Side-chain swaps in a minibinder against a bacterial nuclease-domain protein

The target is a bacterial Phage-Barnase-EndoU-ColicinE5/D-RelE like nuclease 3 domain-containing protein: MVTDILPENILFEVEDVFGKKVRTTKSYWQKIKTDKHRELKFEFQDVIRTLQNPDEVNLSVRDKYIRLFFKNFERETLIVLVKYLNDHGFVVTVYQTTKAKRKGEKLWPK

The starting design is a 64-residue minibinder: SELKRAVDAGAEAPRRAKESGDPEDVVGAHIEAARRVIRLGRFSPRERERYRPYFEMVDAFEQQ

Predicted complex (target, then binder):
């Protein structure tokens, strides 16, 4: 069962570097921005940049429908975790880190 | 309630995983968070609306 996403609740839906539509909702983005003790330093525009022009994308070793997008910014790497269903992606989470292991198959660049 | 406890646990585990330096731990934490909710069974539309952002994520993990 898939939760209905009302058009007015869509924050963005963009094509990623693979040509697949990836979305997040206003309600879910608000959860991401407010659900942490450590504040996310990036805005949803940075997520779009990461989806469309990443430095690297890896396939998850735990779930073949999850791709991990990496983009290096001045001080930290932004990681966008996307789960795909039928060629549409949902942003599961976004966070920043100074270190990130790269384990799965590299899907981008290629 | 069991749903609230699952939602709270499902928010905490990914937060801890983000400090590990291994993004696969974050993937695993979200998979497990979704599975906790799925194991509890079906929820009414009212329950799903109360935790709508969470169910938007959980639904991405359901298999056909």
């Amino acid at each position: 069962m898939v939760t209905d996403i009302l058009p007015e609740n869509i924050l963005f839906e963009v094509e990623d570097v693979f040509g697949k539509k990836v979305r997040t909702t206003k309600s879910y983005w608000q959860k991401i921005k407010t659900d942490k003790h450590r504040e996310l330093k990036f805005e949803f525009q940075d997520v779009i940049r990461t989806l469309q022009n990443p430095d690297e994308v890896n396939l998850s070793v735990r779930d073949k429908y999850i791709r991990l997008f990496f983009k290096n910014f001045e001080r930290e790497t932004l990681i966008v975790l996307v789960k795909y269903l039928n060629d549409h992606g949902f942003v599961v989470t976004v966070y920043q880190t100074t270190k990130a292991k790269r384990k799965g198959e590299k899907l981008w660049p290629k | 309630s069991e749903l609230k406890r699952a939602v709270d646990a499902g928010a905490e585990a990914p937060r801890r995983a983000k400090e590990s330096g291994d993004p696969e731990d974050v993937v695993g934490a979200h998979i497990e968070a979704a599975r906790r909710v799925i194991r509890l069974g079906r929820f009414s539309p009212r329950e799903r609306e109360r935790y709508r952002p969470y169910f938007e994520m959980v639904d991405a993990f359901e298999q056909q």

The site centres on target strands bearing I66, L68, F70, I79, L81, F90, V92 and Y95, bordered by polar loops and a helix carrying Y28 and K31. Binder helix 2 covers one part with P23, V26, V27 and H30, while its E24 meets the target loop from S60 to R62. Binder helix 4 covers the other part with P53, E56, M57, A60 and F61. All structures and binding outcomes here are computed predictions, not measurements. Every swap is made in the binder and judged against the best design so far.

Step 1 evaluates R to W at position 15, I to N at position 31 and E to R at position 56, and the result is predicted to bind more loosely than the starting design. W15 still lies against target H37, and N31 gains a hydrogen bond to target D63. R56 keeps contact with target F90 but gives up the glutamate's hydrogen bonds to target N9, T25 and S27, and the pose shifts. That lost network is a plausible cause, though no swap is isolated. The starting design stays.

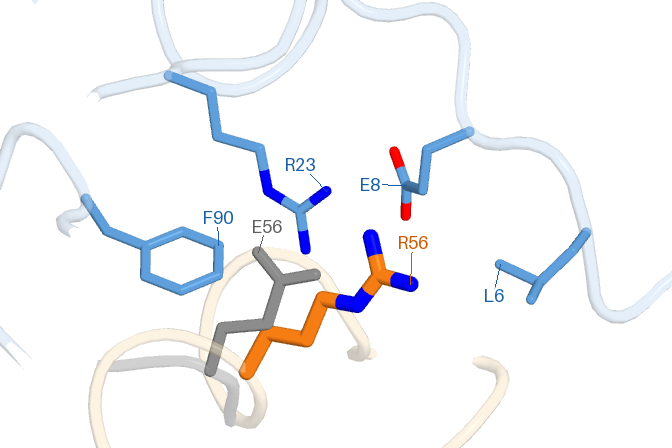
E to R at position 56 near target L6, E8, R23 and F90, with the old binder laid onto the new pose, the old side chain gray, the new one orange and target residues blue. Throughout, dashed lines are the polar contacts of just the one model drawn; the description keeps to bonds found in a majority of the models.

In step 2, after I to R at position 31, the binder is expected to bind about as before. The isoleucine only grazes target R62 and D63. Arginine forms a salt bridge with target D63 but also comes near the positive target K83, and binder P23 and V27 lose some packing. Gains and losses may cancel, and the swap is not kept.

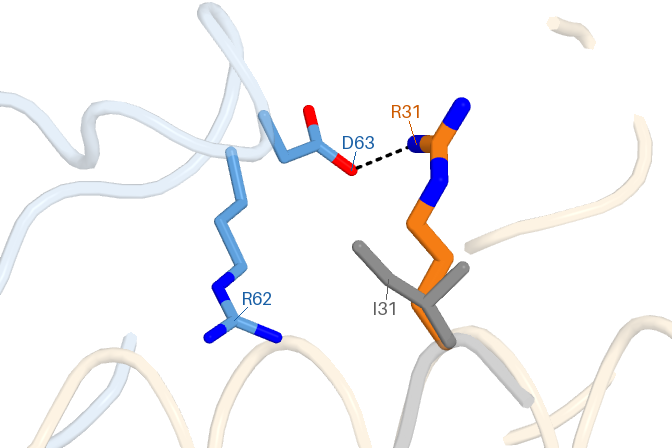
I to R at position 31, beside target R62 and D63.

The step 3 variant, with D to Q at position 22, P to F at position 23 and P to H at position 53, is predicted to be far less able to bind. No reliable pose emerges, so only the old contacts offer clues. Binder D22 pairs with target K103, P23 nestles among target L68, F70, I79, A100 and K101, and P53 rests on the target helix. A lost charge or crowding by larger rings could be responsible. All three swaps are dropped.

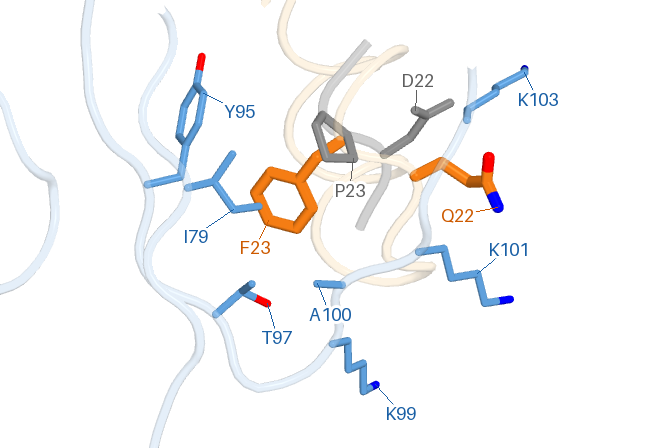
P to F at position 23 and D to Q at position 22, near target I79, Y95, K101 and K103.

In step 4, A to Y at position 11, P to I at position 23 and E to W at position 56 seem to diminish predicted affinity. Y11 reaches target K31. I23 stays on hydrophobic target residues, but binder G21 loses its backbone hydrogen bond to target K101. W56 spreads over target R23, T24, T25 and F90 without the glutamate's hydrogen bonds. The new packing apparently fails to repay the lost polar contacts, and the variant is set aside.

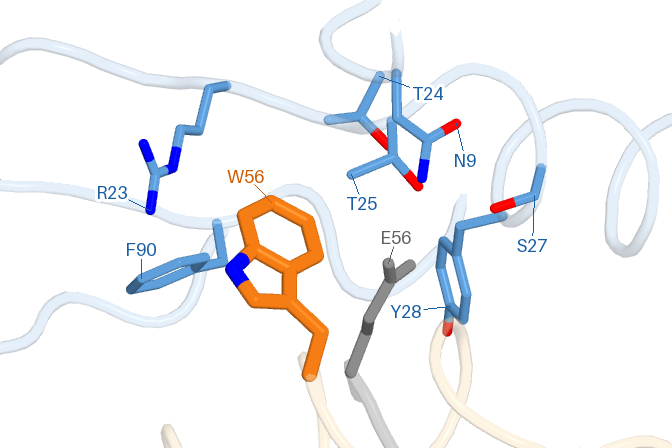
E to W at position 56, among target N9, R23, T25, S27 and F90.

Step 5 swaps E to K at position 24. Predicted affinity class: severely compromised. The glutamate hydrogen-bonds to target S60 and the backbone of target V61, and lies against target K103. With lysine, the binder cannot be placed with confidence. This lone swap suggests that the site needs a hydrogen-bond acceptor and resists another positive charge near target R62 and K103. Binder E24 stays.

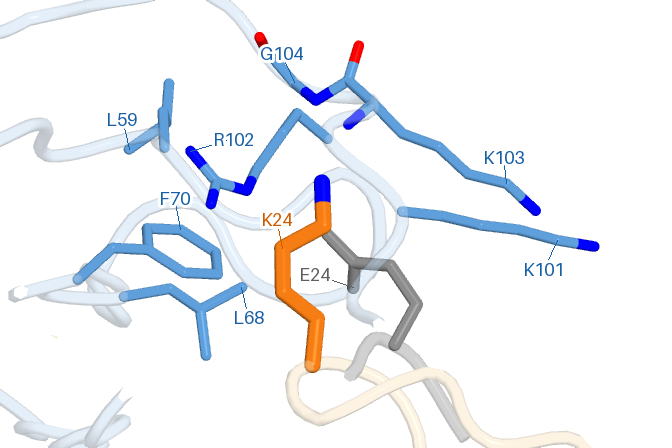
E to K at position 24, laid onto the earlier design's pose near target L59, L68, F70 and K103.

Step 6 evaluates V to I at position 37, and the result is a tighter predicted binder than the starting design. Neither side chain at this helix 2 position touches the target steadily. Elsewhere, binder Y54 gains contact with target K31, and binder P53 loses contact with target S27. The extra carbon may adjust how the binder's helices sit together, but the contacts do not explain the gain. This becomes the best design so far.

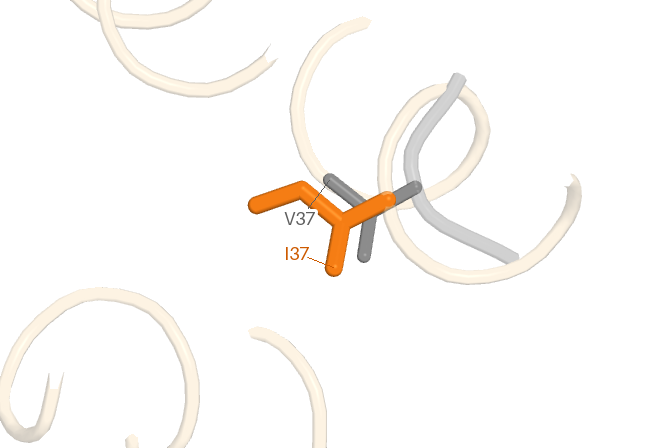
V to I at position 37, with no target residue close enough to draw.

In step 7, after Q to N at position 64, the binder is expected to bind much like the best design so far. The terminal glutamine leans on target K83, while the shorter asparagine has no lasting partner. That contact appears dispensable. The swap is not carried forward from this step.

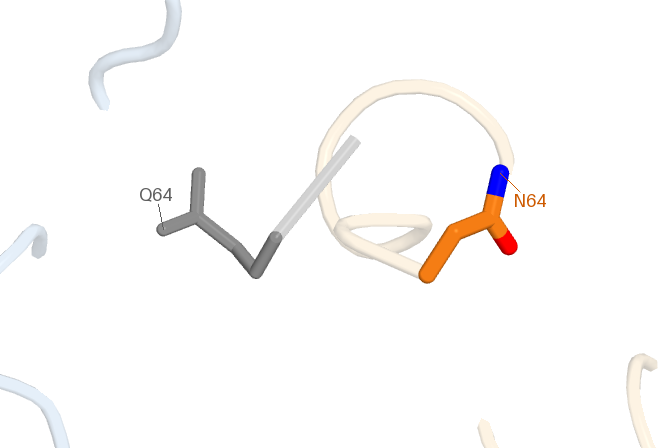
Q to N at position 64, with the old binder laid onto the new pose and no target residue near enough to draw.

The step 8 variant, R to H at position 15, is predicted to be about as able to bind. In the best design so far, this helix 1 arginine forms a salt bridge with target D35 and touches target H37. Histidine loses the bridge but contacts target H37 and R38, which may compensate. R15 is retained.

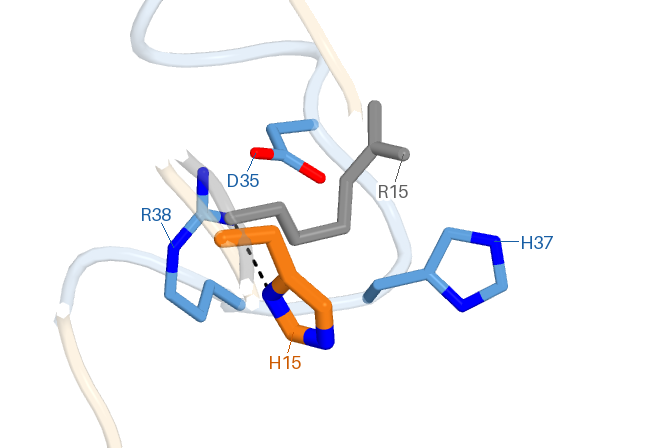
R to H at position 15, beside target D35, H37 and R38.

In step 9, G to D at position 21, A to R at position 60 and F to L at position 61 seem to lower modelled affinity. D21 keeps the backbone hydrogen bond to target K101 and adds a salt bridge to it. However, R60 brings positive charge near target R23, and L61 packs only against target V92, where phenylalanine also covered target I66 and K83. Binder E56 loses its bond to target N9 as well. Repulsion and thinner packing may both contribute, and none of the swaps is kept.

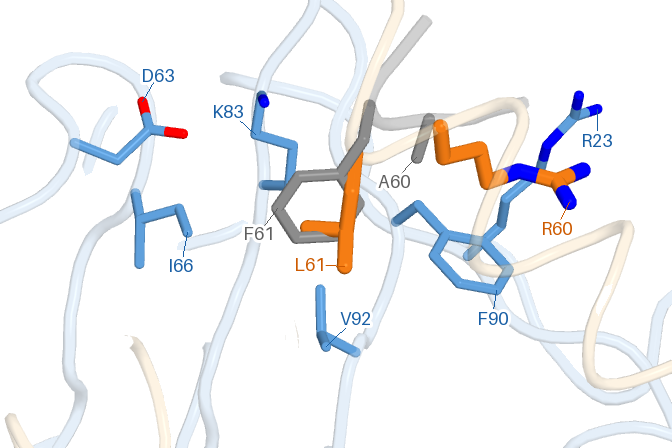
F to L at position 61 and A to R at position 60, near target R23, I66, K83, F90 and V92.

Step 10 combines E to V at position 24, I to D at position 31 and F to Q at position 61. Computed affinity class: severely compromised. There is no trustworthy pose to inspect. Valine cannot make the glutamate's side-chain hydrogen bonds to the target loop, and glutamine is probably a poor match for target I66 and V92. The effects cannot be separated, and the variant is dropped.

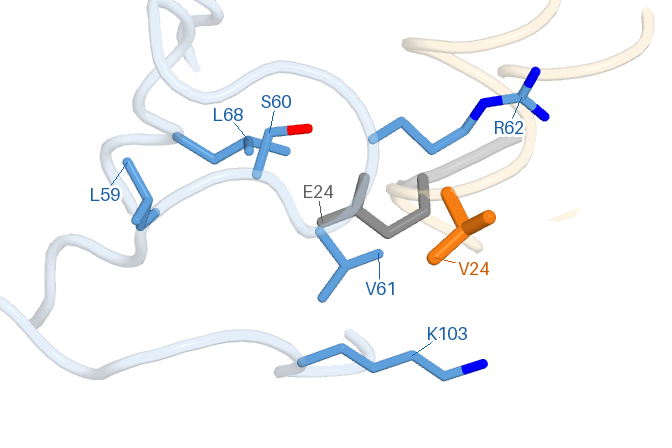
E to V at position 24, near target S60, V61, R62 and K103.

Step 11 evaluates R to Y at position 15, M to L at position 57 and Q to V at position 64, and the result is predicted to bind about as tightly as the best design so far. Y15, like histidine earlier, lies against target H37 and R38. L57 merely brushes target Y28 and V92, where methionine packed, and V64 leaves target K83. Binder V26 gains contact with target L81, and the backbone of binder A60 bonds to target K83, perhaps offsetting the losses. Nothing is carried forward.

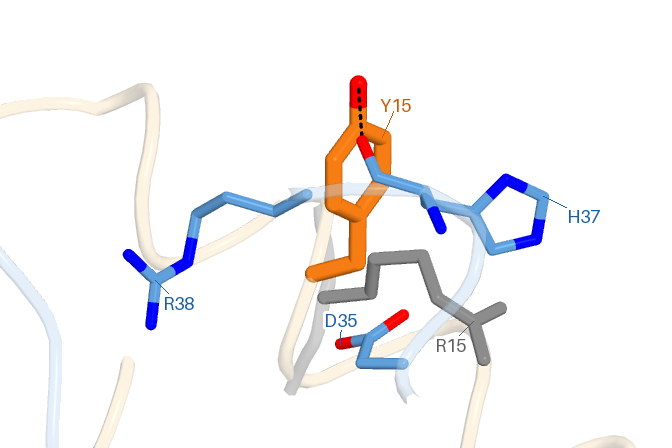
R to Y at position 15, beside target D35, H37 and R38.

In step 12, after D to Q at position 25, the binder is expected to bind roughly as before. The helix 2 aspartate forms a salt bridge with target R62, which the neutral glutamine hardly reaches. The bridge therefore seems to add little, although it sits right beside the sensitive binder E24. D25 stays.

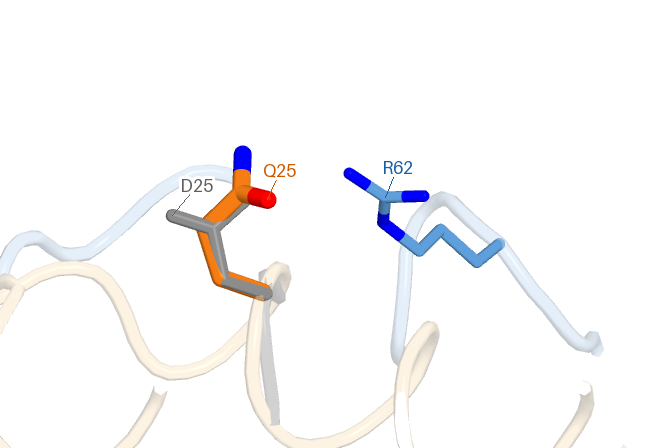
D to Q at position 25, next to target R62.

The step 13 variant, with R to P at position 15, E to D at position 24 and V to E at position 26, is predicted to be much less able to bind. Its placement is uncertain. Aspartate keeps the charge but may be too short to bond with target S60 and V61. Proline could also disturb helix 1, and E26 puts a charge where valine rested on target Y95. Any of these could matter, and all are discarded.

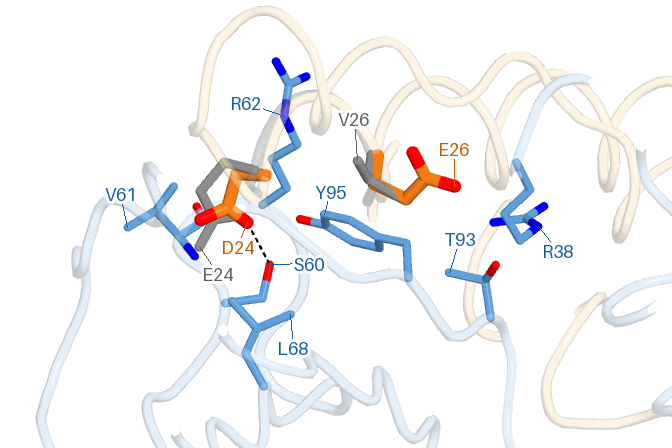
E to D at position 24 and V to E at position 26, near target S60, V61, R62 and Y95.

In step 14, E to T at position 12, E to L at position 24 and Q to Y at position 64 seem to cut predicted affinity sharply. No dependable complex results. Binder E12 has no regular target contact, and position 64 has tolerated other swaps, so suspicion falls on L24, whose side chain cannot accept hydrogen bonds from the target loop. The best design so far is unchanged.

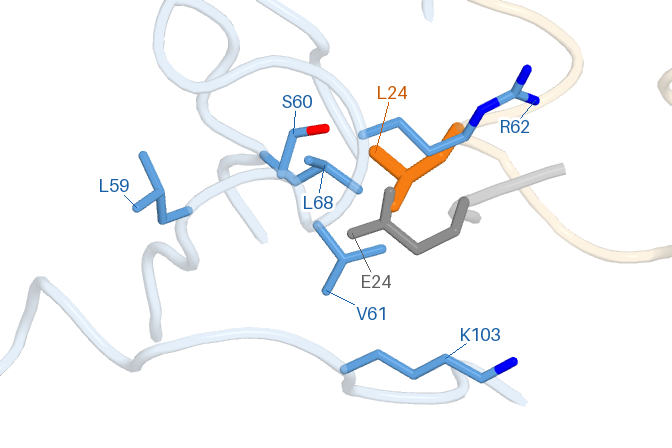
E to L at position 24, near target S60, V61, R62 and L68.

Step 15 swaps E to M at position 24, V to L at position 26 and F to L at position 61. Predicted affinity class: severely compromised. Again the binder finds no convincing pose. Methionine has reach but no carboxylate, which fits the idea that length alone is insufficient at position 24. The leucines could also disturb packing on target Y95 and I66. None is kept.

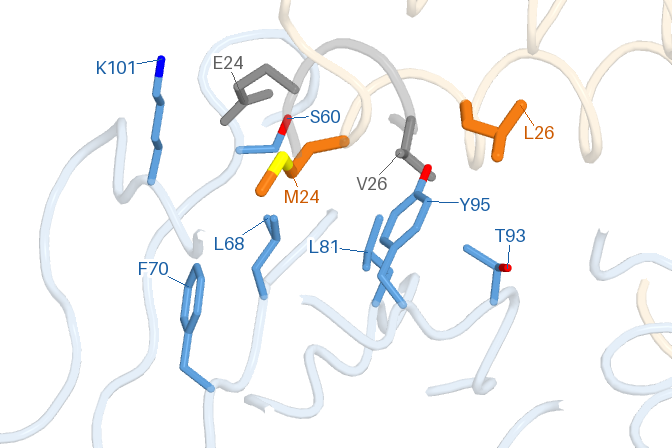
E to M at position 24 and V to L at position 26, near target S60, L68, L81 and Y95.

Step 16 evaluates H to Y at position 30, E to Y at position 56 and D to Y at position 59, and the result is a looser predicted binder than the best design so far. Y30 keeps its packing and adds a hydrogen bond to target T93, while Y59 loses only a faint touch on target L85. Y56 lies on target I5, T25 and F90 but lacks the bonds to target N9, T25 and S27. The same loss occurs in steps 1 and 4, making it the likeliest cause. The variant is dropped.

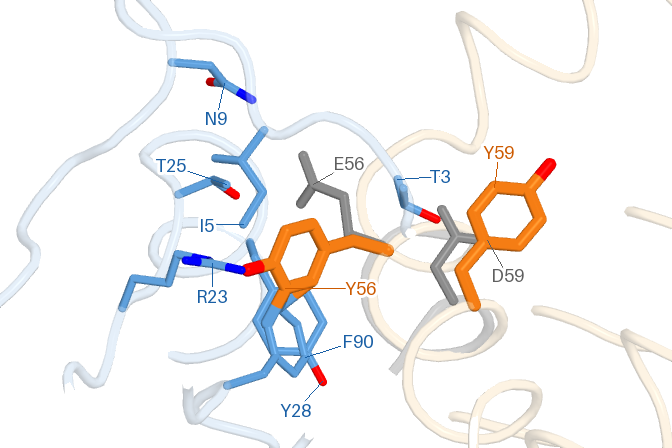
E to Y at position 56 and D to Y at position 59, near target I5, N9, T25 and F90.

In step 17, after Y to E at position 54, A to Q at position 60 and Q to N at position 64, the binder is expected to bind more tightly. E54 keeps the tyrosine's contact with target K31 and adds a salt bridge to it. Q60 rests on target F90 as alanine did, and binder M57 now joins it there. N64 lets go of target K83 and made little difference alone in step 7, so the salt bridge and added packing are the likelier contributors, though neither is isolated. All three swaps enter the best design so far.

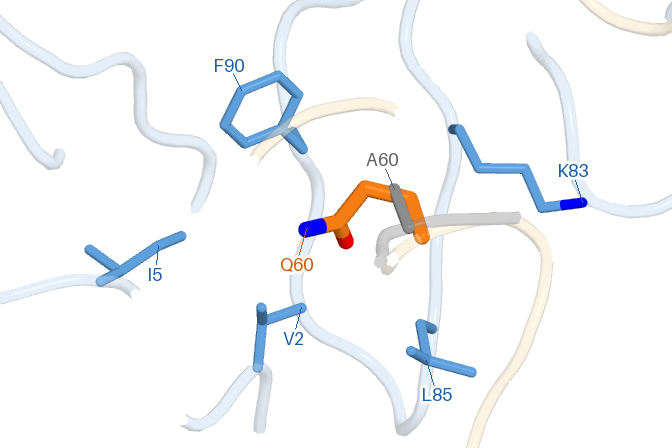
A to Q at position 60, near target V2, I5, K83, L85 and F90.

The step 18 variant, K to M at position 18, is predicted to be about as able to bind. The helix 1 lysine hydrogen-bonds to target T93 and lies along target T93 and Y95. Methionine keeps only the contact with target Y95, and binder R15 loses its bridge to target D35. These polar contacts seem to matter little. K18 is retained.

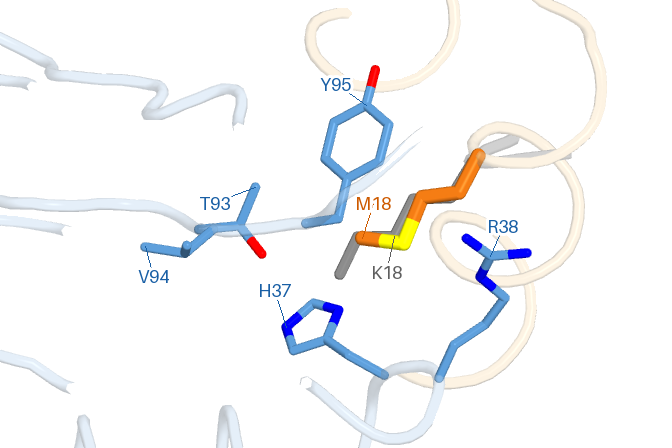
K to M at position 18, near target H37, R38, T93, V94 and Y95.

The best design overall comes from step 17 and is predicted to bind far better than the start. It carries V to I at position 37, Y to E at position 54, A to Q at position 60 and Q to N at position 64.

Its sequence is: SELKRAVDAGAEAPRRAKESGDPEDVVGAHIEAARRIIRLGRFSPRERERYRPEFEMVDQFEQN

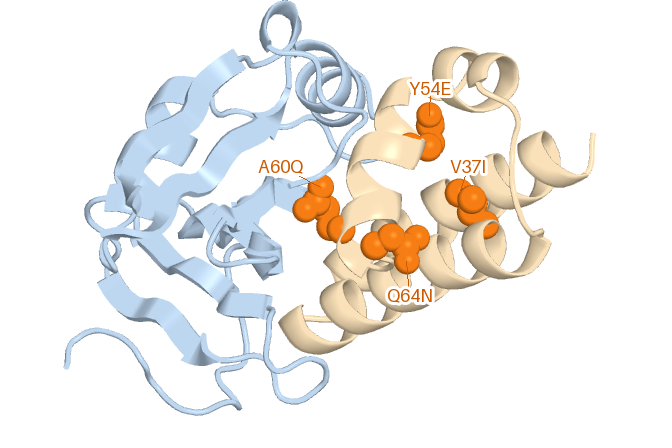
The final complex, with the target pale blue, the binder pale orange and side chains that differ from the start as orange spheres.

The predictions favor a binder that covers the target's hydrophobic strands and anchors itself beside them with glutamates. Binder E24 bonds to the target loop at S60 and V61, and every variant replacing it fares far worse, though only lysine is tested alone. Binder E56 bonds to target N9, T25 and S27, and variants with arginine or an aromatic ring there fare worse, always alongside other swaps. Between these anchors, the favored design keeps compact P23, V26 and V27, with H30, M57 and aromatic F61 completing the cover.

The predictions also favor isoleucine at binder position 37, away from the interface, and the combination of an acidic E54 facing target K31 with Q60 and N64. Binder positions 15, 18, 25, 31 and 64 tolerate at least some change, and a salt bridge gained or lost there need not matter. The choices to avoid are replacing either anchoring glutamate and, more tentatively, enlarging P23, shrinking F61 or placing a positive charge near target R23.